The target is an anti-sigma factor antagonist from Streptomyces: MDVTAGRGRCGVGVEAGEVTWVRVRGEMDPVGARTLRRALLEALERPGTREVAVDLRELVFCDSAGLNALLVARLVAVAGGRVLRLVAPGRQVTRLLEITGADCVFTVGDR

The starting binder is a nanobody: QVQLVESGGGLVQPGRSLRLSCAASGYDYEYPLMAWYRQAPGKQRELVASIFDDEFINYADSVKGRFTISRDNGKNTVYLQMNSLKPEDTAVYYCNVGFNDYWGQGTQVTVSS

Folding the sequences together gives this model.
């Protein structure tokens, strides 16, 4: 049996472009949050990227460390005049944003 | 409409301290995300420190251990305590309330030996 089978792990994928997509899946934990933070900051520093879109469709659980990674990325985007947008957060992530009040600081959409 | 007024800058020698303040007004509820940025001549604006809901505090690596961000509960005021100042901290410092593009005039910090 694969030790990782059936257990949530956080995966982060990047598709670079004028809009760079950062796709997050699984269950966030502190290691995943550091991986996400690094990916977002690298995407925001990439020449030719005007916007970073964070696809949250497959992220089933986000904790405070994951939220903090998104907050820092949002602030870095402001400094660089770049756009950061959250896409398709699931029920748990949406609830986290609402409970913490973070829903007022992000642009959220379905695409 | 949001109004941001930064203050507390000045000319100081290396190793000294300054405390920056920023008052945010023009909104009818707390600003949960407040941040300090800086921009030196010829350089890009960079994030220095941020605070979200008094719980999530972040610092640029270059200032960790020397700078402390804080806010006044219920007063929409954010502070930046800057200790052990270095010449490379020389910049105009700006505050920002989360997610908007409004920037004030900032406050100049000059660290000169």
């Amino acid at each position: 049996m694969d030790v990782t089978a059936g257990r949530g792990r956080c995966g982060v994928g990047v598709e670079a472009g004028e809009v760079t997509w950062v796709r997050v899946r699984g269950e966030m934990d502190p290691v995943g949050a550091r991986t996400l933070r690094r990916a977002l900051l690298e995407a925001l520093e990439r020449p030719g990227t005007r916007e970073v879109a964070v696809d949250l469709r497959e992220l089933v659980f986000c904790d405070s460390a994951g939220l903090n990674a998104l907050l820092v990325a949002r602030l870095v985007a402001v400094a660089g005049g770049r756009v950061l947008r959250l896409v398709a957060p699931g029920r748990q992530v949406t609830r986290l944003l609402e409970i913490t009040g973070a829903d007022c600081v992000f642009t959220v959409g379905d695409r | 409409q949001v109004q941001l007024v930064e203050s507390g800058g000045g000319l100081v020698q290396p190793g000294r301290s300054l405390r920056l303040s920023c008052a945010a007004s023009g909104y009818d509820y707390e600003y949960p995300l407040m941040a300090w940025y800086r921009q030196a001549p010829g350089k890009q604006r960079e994030l220095v420190a941020s605070i979200f809901d008094d719980e999530f505090i972040n610092y640029a690596d270059s200032v960790k251990g020397r700078f402390t961000i804080s806010r006044d509960n219920g007063k929409n005021t954010v502070y930046l305590q800057m200790n052990s100042l270095k010449p490379e901290d020389t910049a105009v410092y700006y505050c920002n309330v989360g997610f908007n593009d409004y920037w004030g005039q900032g406050t100049q910090v000059t660290v000169s030996s």

The site is largely helical. Target Leu71, Val72, Leu75, Val78 and Val105 offer a nonpolar surface, accompanied by polar Arg37, Asn68 and Arg74. The nanobody meets it with its framework and CDR loops, and is numbered sequentially rather than by an antibody scheme. All structures and effects on binding are computed estimates, untested by experiment.

## Trial 1

Q: Binder Gly98 grazes target Arg74, while binder Phe99 hydrogen-bonds to that arginine through its backbone and rests on target Cys104 and Val105. Would G98L/F99A outcompete the starting design?

A: No, it would plausibly lose badly. No reliable pose emerges. Leucine may crowd a tight spot, or alanine may give up too much nonpolar contact.

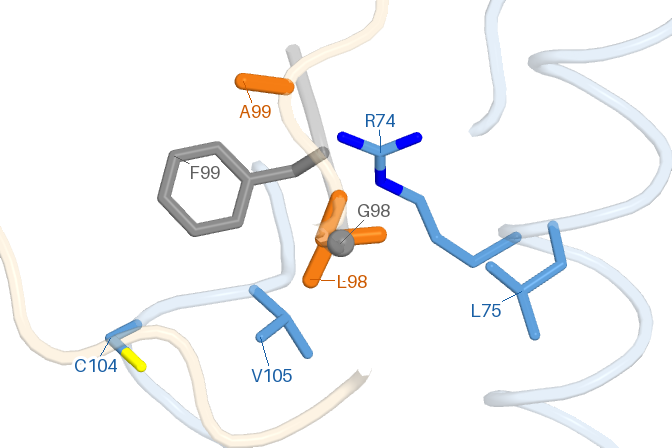
G98L/F99A near target Arg74, Cys104 and Val105, with old side chains gray, new ones orange and target residues blue. Throughout, dashed lines are the polar contacts of just the one model drawn; the text goes by what most predictions agree on, which may be fewer bonds.

## Trial 2

Q: Binder Leu33 lies against target Leu75 and Val105, and binder Phe52 against target Leu71, Thr100 and Ala102. How would binding shift with L33P/F52P?

A: It would likely weaken sharply, with no dependable placement. Proline restricts the backbone and lacks an amide hydrogen, so either mutation could distort its loop.

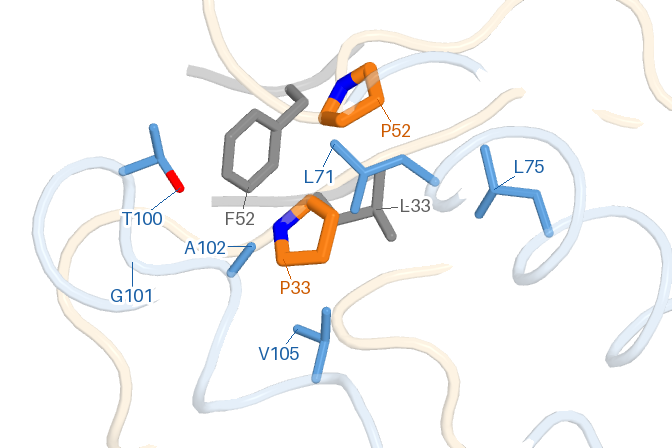
L33P/F52P near target Leu71, Leu75 and Val105.

## Trial 3

Q: What does F52T/F99A do to the interaction, replacing the binder rings beside target Leu71 and Cys104, respectively?

A: It is predicted to loosen it greatly, leaving the pose uncertain. Both replacements are smaller and probably cover less nonpolar surface.

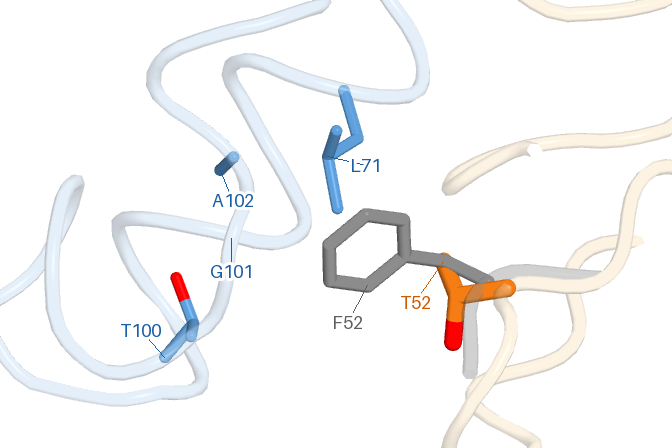
F52T near target Leu71, Thr100 and Ala102.

## Trial 4

Q: Binder Pro32 touches target Cys104, Leu33 meets target Leu75 and Val105, and Gly98 skims target Arg74. Would P32S/L33F/G98L outcompete the starting design?

A: No, it would plausibly fall far behind. The complex is unresolved, but extra bulk at 33 or 98, or a floppier loop without proline, could be responsible.

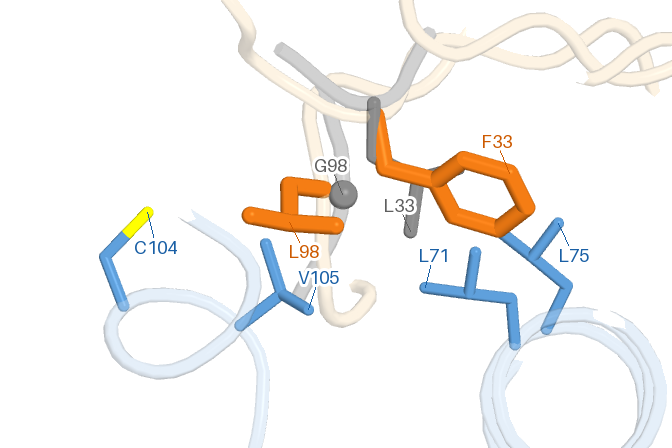
L33F/G98L near target Leu75 and Val105.

## Trial 5

Q: Binder Gly98 and Phe99 adjoin target Arg74, with Phe99 also covering target Cys104 and Val105. Binder Asn100 brushes target Arg74 and Val78. How would binding shift with G98S/F99Y/N100I?

A: It would probably strengthen, and this becomes the working design. Binder Ser98 grazes target Val105, Tyr99 keeps an aromatic ring on target Cys104, and Ile100 finds no steady partner. The hydrogen bonds from binder position 99 to target Arg74 and from binder Asn58 to target Arg37 disappear, so the contacts do not explain the gain.

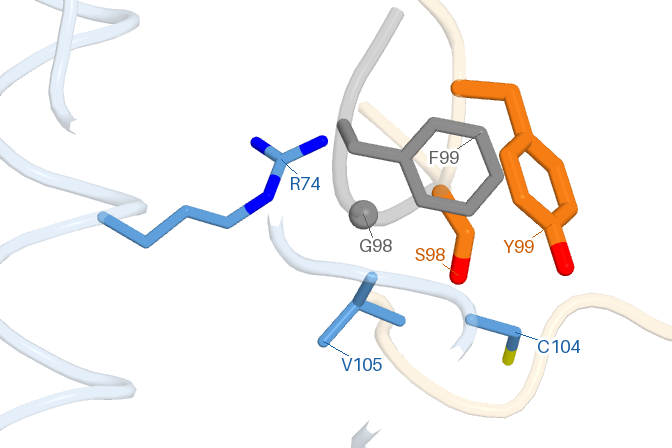
G98S/F99Y near target Arg74, Cys104 and Val105.

## Trial 6

Q: In CDR3, binder Asn96 and Ser98 lightly touch target Val78 and Val105, respectively. What does N96K/S98G do to the interaction?

A: It loosens it considerably in the prediction. Binder Lys96 still only brushes target Val78, and Gly98 has no lasting contact. A charge beside that nonpolar valine may be costly, though the contacts change little.

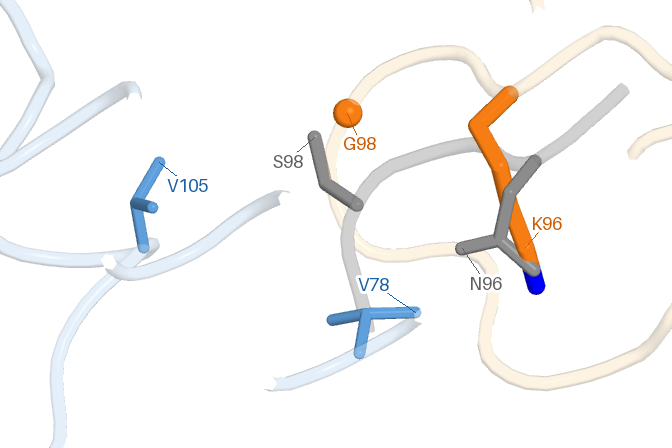
N96K/S98G near target Val78 and Val105.

## Trial 7

Q: Binder Pro32 skims target Cys104 and Val105, Ser98 skims that same valine, and Tyr99 rests on the cysteine. Would P32Y/S98A/Y99F outcompete the working design?

A: No, it would plausibly lose heavily, with no convincing pose. Replacing CDR1's compact proline with tyrosine is the most drastic change, but the two lost hydroxyls could also matter.

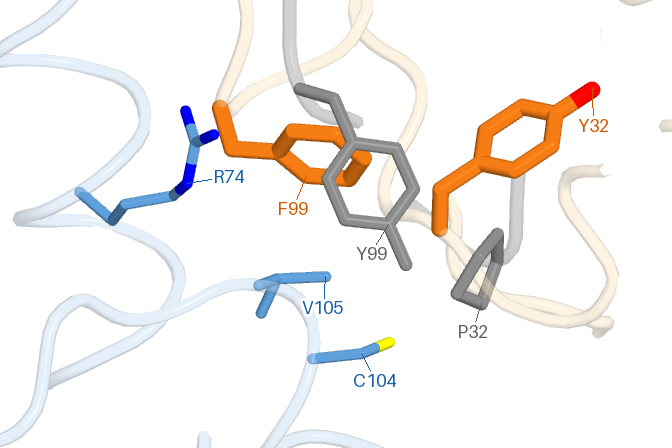
P32Y/Y99F near target Cys104 and Val105.

## Trial 8

Q: How would binding shift with N96D/S98V, replacing binder residues that just reach target Val78 and Val105?

A: It would likely weaken greatly, and the placement becomes unclear. Aspartate, like lysine before it, puts a charge near a nonpolar surface, while branched valine may fit poorly at 98.

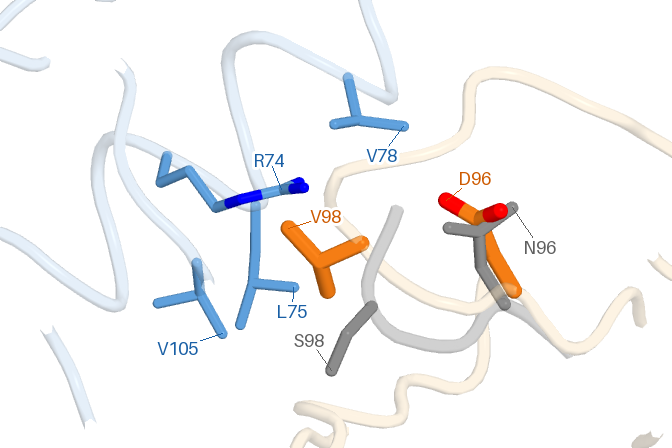
N96D/S98V near target Arg74, Val78 and Val105.

## Trial 9

Q: Binder Leu33 now nestles against target Arg74, Leu75 and Val105, and binder Asp53 grazes target Thr100. What does L33V/D53S do to the interaction?

A: It is expected to loosen it severely, and no trustworthy pose results. Valine may be too short to fill leucine's place, or the aspartate may help shape CDR2.

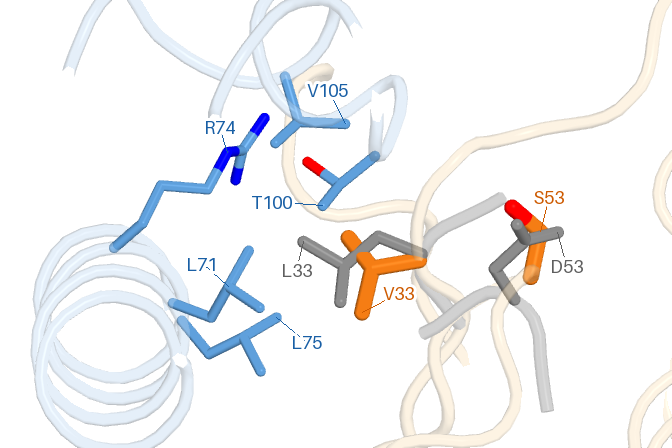
L33V/D53S near target Leu75, Thr100 and Val105.

## Trial 10

Q: Binder Phe56 spans target Ser64, Leu67, Asn68 and Leu71, while binder Ser98 brushes target Val105. Would F56L/S98F outcompete the working design?

A: No, it would plausibly trail by a wide margin, without a settled pose. Leucine offers less surface at 56, and a ring may overcrowd 98; this trial cannot separate the two.

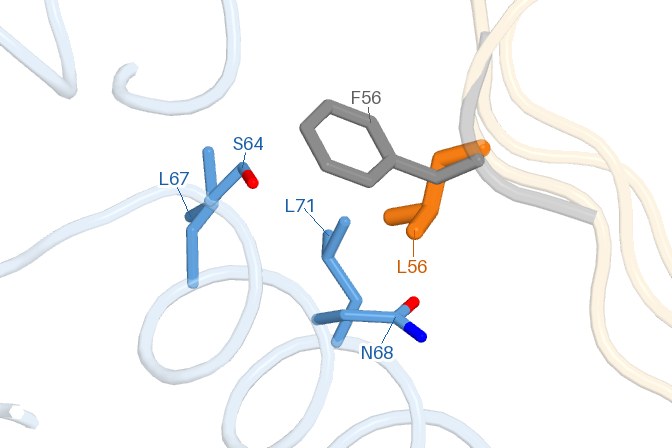
F56L near target Ser64, Leu67, Asn68 and Leu71.

## Trial 11

Q: Binder Pro32 and Ser98 sit at the edge of target Val105, and binder Phe56 lies along the helix bearing target Leu67. How would binding shift with P32V/F56L/S98A?

A: It would likely weaken a great deal. With no firm pose the cause is open, although every variant so far that replaces binder Pro32 fares poorly, perhaps because proline shapes CDR1.

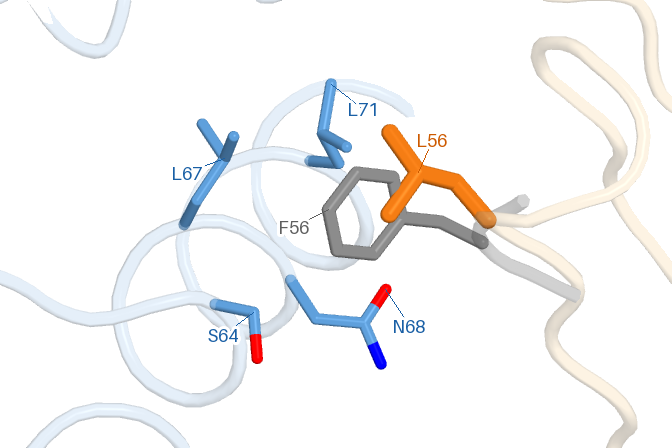
F56L beside target Leu67 and Asn68.

## Trial 12

Q: Binder Phe56 covers target Leu67 and Leu71, and binder Tyr99 meets target Cys104. What does F56Q/Y99V do to the interaction?

A: It is predicted to loosen it drastically, leaving the arrangement in doubt. Polar glutamine may suit the leucines poorly, and valine lacks tyrosine's reach.

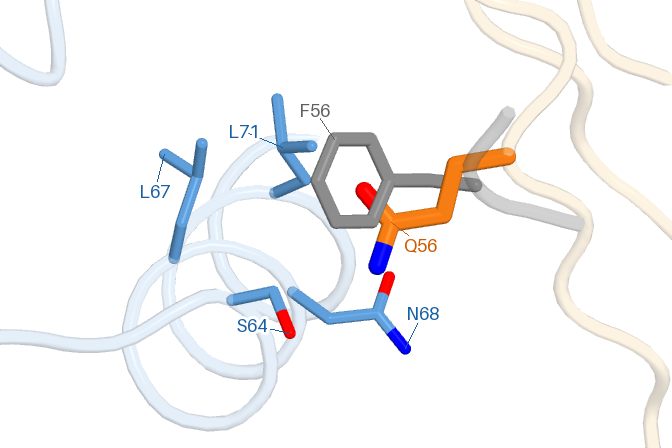
F56Q near target Leu67, Asn68 and Leu71.

## Trial 13

Q: Binder Pro32 grazes target Cys104 and Val105, and Ser50 grazes target Leu75. Binder Asn58 hydrogen-bonds to target Asn68 and touches target Val72. Would P32M/S50L/N58Y outcompete the working design?

A: No, it would plausibly lose by far, and it docks in no dependable way. All three side chains grow, risking crowding, and tyrosine is unlikely to reproduce asparagine's hydrogen bond.

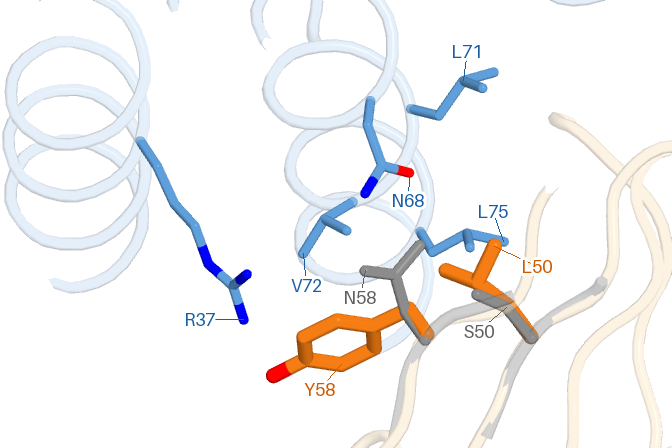
S50L/N58Y near target Asn68, Val72 and Leu75.

## Trial 14

Q: How would binding shift with P32R/F56G, where binder Pro32 borders target Cys104 and Val105 and binder Phe56 covers target Leu67 and Leu71?

A: It would likely weaken sharply, with the pose undetermined. Glycine removes all side-chain packing at 56, and arginine brings a long, charged group toward a nonpolar edge. Either could hurt.

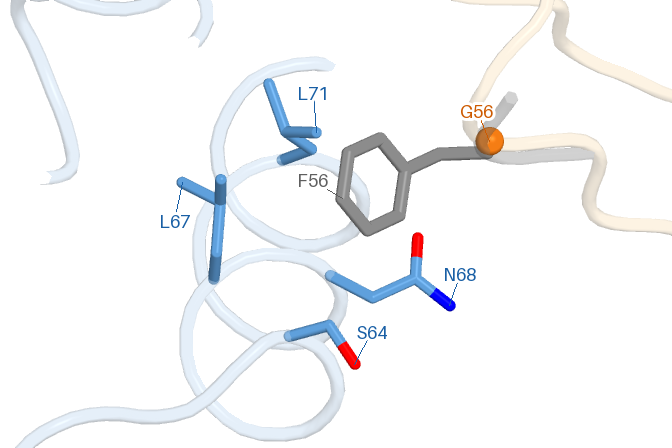
F56G near target Ser64, Leu67 and Leu71.

## Trial 15

Q: Binder Asp53 just reaches target Thr100, and binder Tyr99 lies on target Cys104. What does D53S/Y99F do to the interaction?

A: It loosens it greatly in the model, which finds no secure pose. The earlier contacts do not explain so large a drop, especially since the starting design accommodates Phe99. Both variants carrying D53S do badly, but neither isolates it.

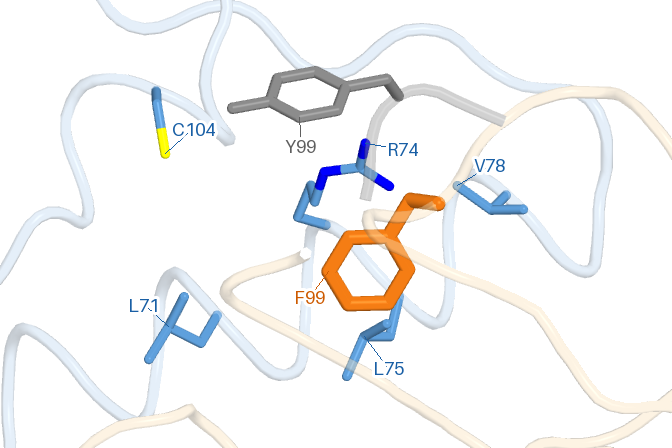
Y99F near target Arg74 and Cys104.

## Trial 16

Q: Binder Phe56 contacts target Ser64, Leu67, Asn68 and Leu71, and binder Ser98 skims target Val105. Would F56L/S98G outcompete the working design?

A: Yes, plausibly it would, and both mutations carry forward. Binder Leu56 packs against target Leu67 and Asn68, and the Gly98 backbone hydrogen-bonds to target Arg74. Binder Ala35 now meets target Leu75, Asn58 regains its bond to target Arg37, and Tyr99 moves from target Cys104 to Val105.

This variant differs from that of trial 10 only at 98, so glycine is favored over phenylalanine there, perhaps by letting the backbone approach the arginine. Glycine does not rescue the Lys96 variant of trial 6, however, and leucine's own contribution remains unknown.

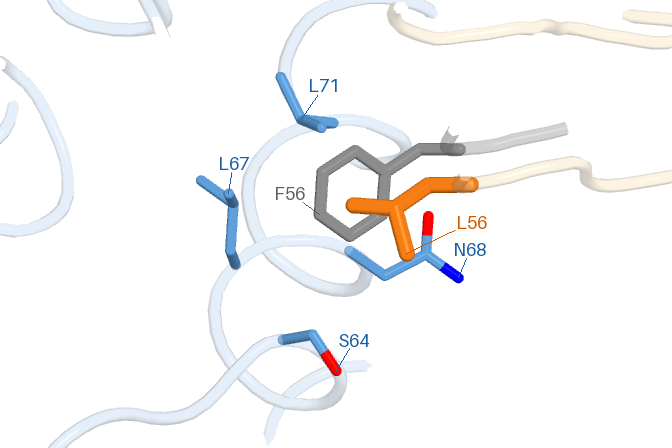
F56L beside target Ser64, Leu67, Asn68 and Leu71.

## Trial 17

Q: Binder Asn96 now has no steady target contact, and binder Ile100 brushes target Val78. How would binding shift with N96H/I100N?

A: It would probably strengthen, making this the working design. Binder His96 packs against target Val78, while Asn100 has no stable partner. Binder Asp101 gains a salt bridge to target Arg74, Leu33 reaches target Leu71, and Tyr99 returns from target Val105 to Cys104. A largely uncharged histidine ring may suit the valine better than lysine or aspartate, though either mutation could drive the rearrangement.

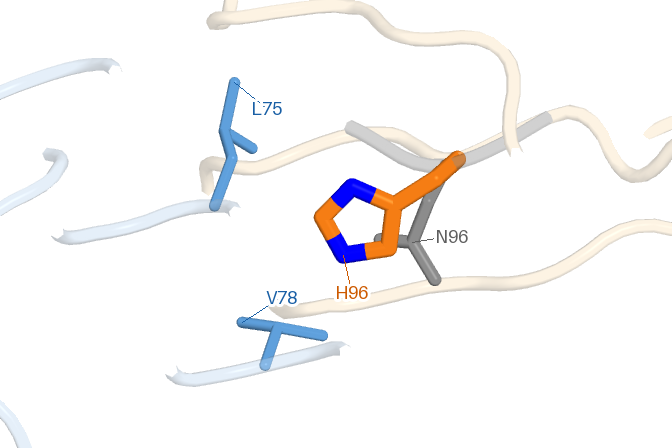
N96H near target Leu75 and Val78.

## Trial 18

Q: Binder Asp54 makes no steady target contact, Tyr99 rests on target Cys104, and Asp101 pairs with target Arg74. What does D54A/Y99L/D101K do to the interaction?

A: It is predicted to loosen it greatly. Binder Ala54 stays out of contact and Leu99 still meets target Cys104, but Lys101 finds no partner. Binder Leu33 also loses target Leu71, and Leu56 loses target Leu67. Reversing the charge beside the arginine is a likely cause, though it is not tested alone.

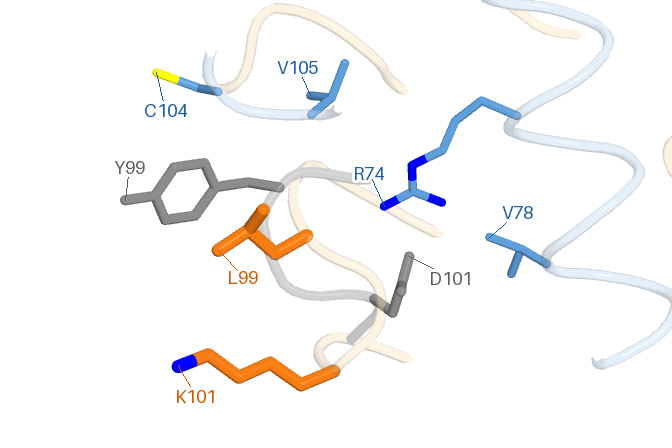
Y99L/D101K near target Arg74 and Cys104.

## The resulting design

The best design overall comes from trial 17: QVQLVESGGGLVQPGRSLRLSCAASGYDYEYPLMAWYRQAPGKQRELVASIFDDELINYADSVKGRFTISRDNGKNTVYLQMNSLKPEDTAVYYCHVGYNDYWGQGTQVTVSS

Its net mutations are F56L/N96H/F99Y, since positions 98 and 100 return to their starting residues. It is predicted to bind far better than the starting design, with a confidently modelled interface.

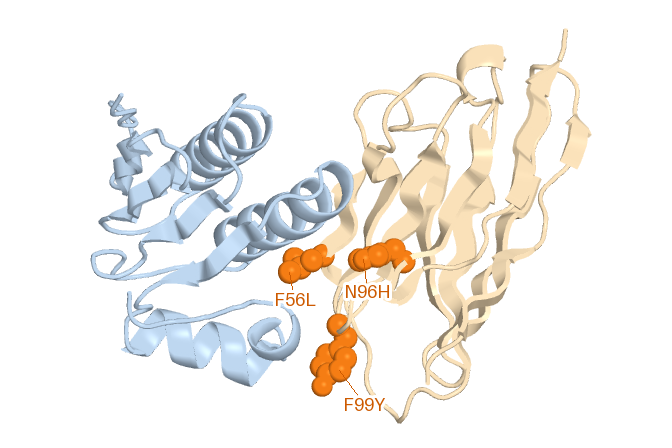
The final complex, with the target pale blue, the binder pale orange and side chains that differ from the start as orange spheres.

## What this target wants

The predictions favor nonpolar cover around target Leu71 and Leu75, supplied by binder Leu33, Ala35, Tyr37, Leu47 and Phe52, with Tyr37 also hydrogen-bonding to the Leu75 backbone. They favor a sizeable hydrophobic residue at binder position 56 against target Leu67, and rings from binder His96 and Trp103 on target Val78 and from Tyr99 on target Cys104.

Polar partners complete the modelled fit. Binder Asn58 bonds to target Arg37 and Asn68, while target Arg74 engages the backbone of binder Gly98 and the negative charge of Asp101.

The predictions disfavor variants with bulk at binder position 98, lysine or aspartate at 96, a positive charge at 101, nonaromatic residues at 99, or replacements for Pro32, Leu33, Phe52 or Asp53. Every trial combines mutations, so these cautions are inferences about individual positions.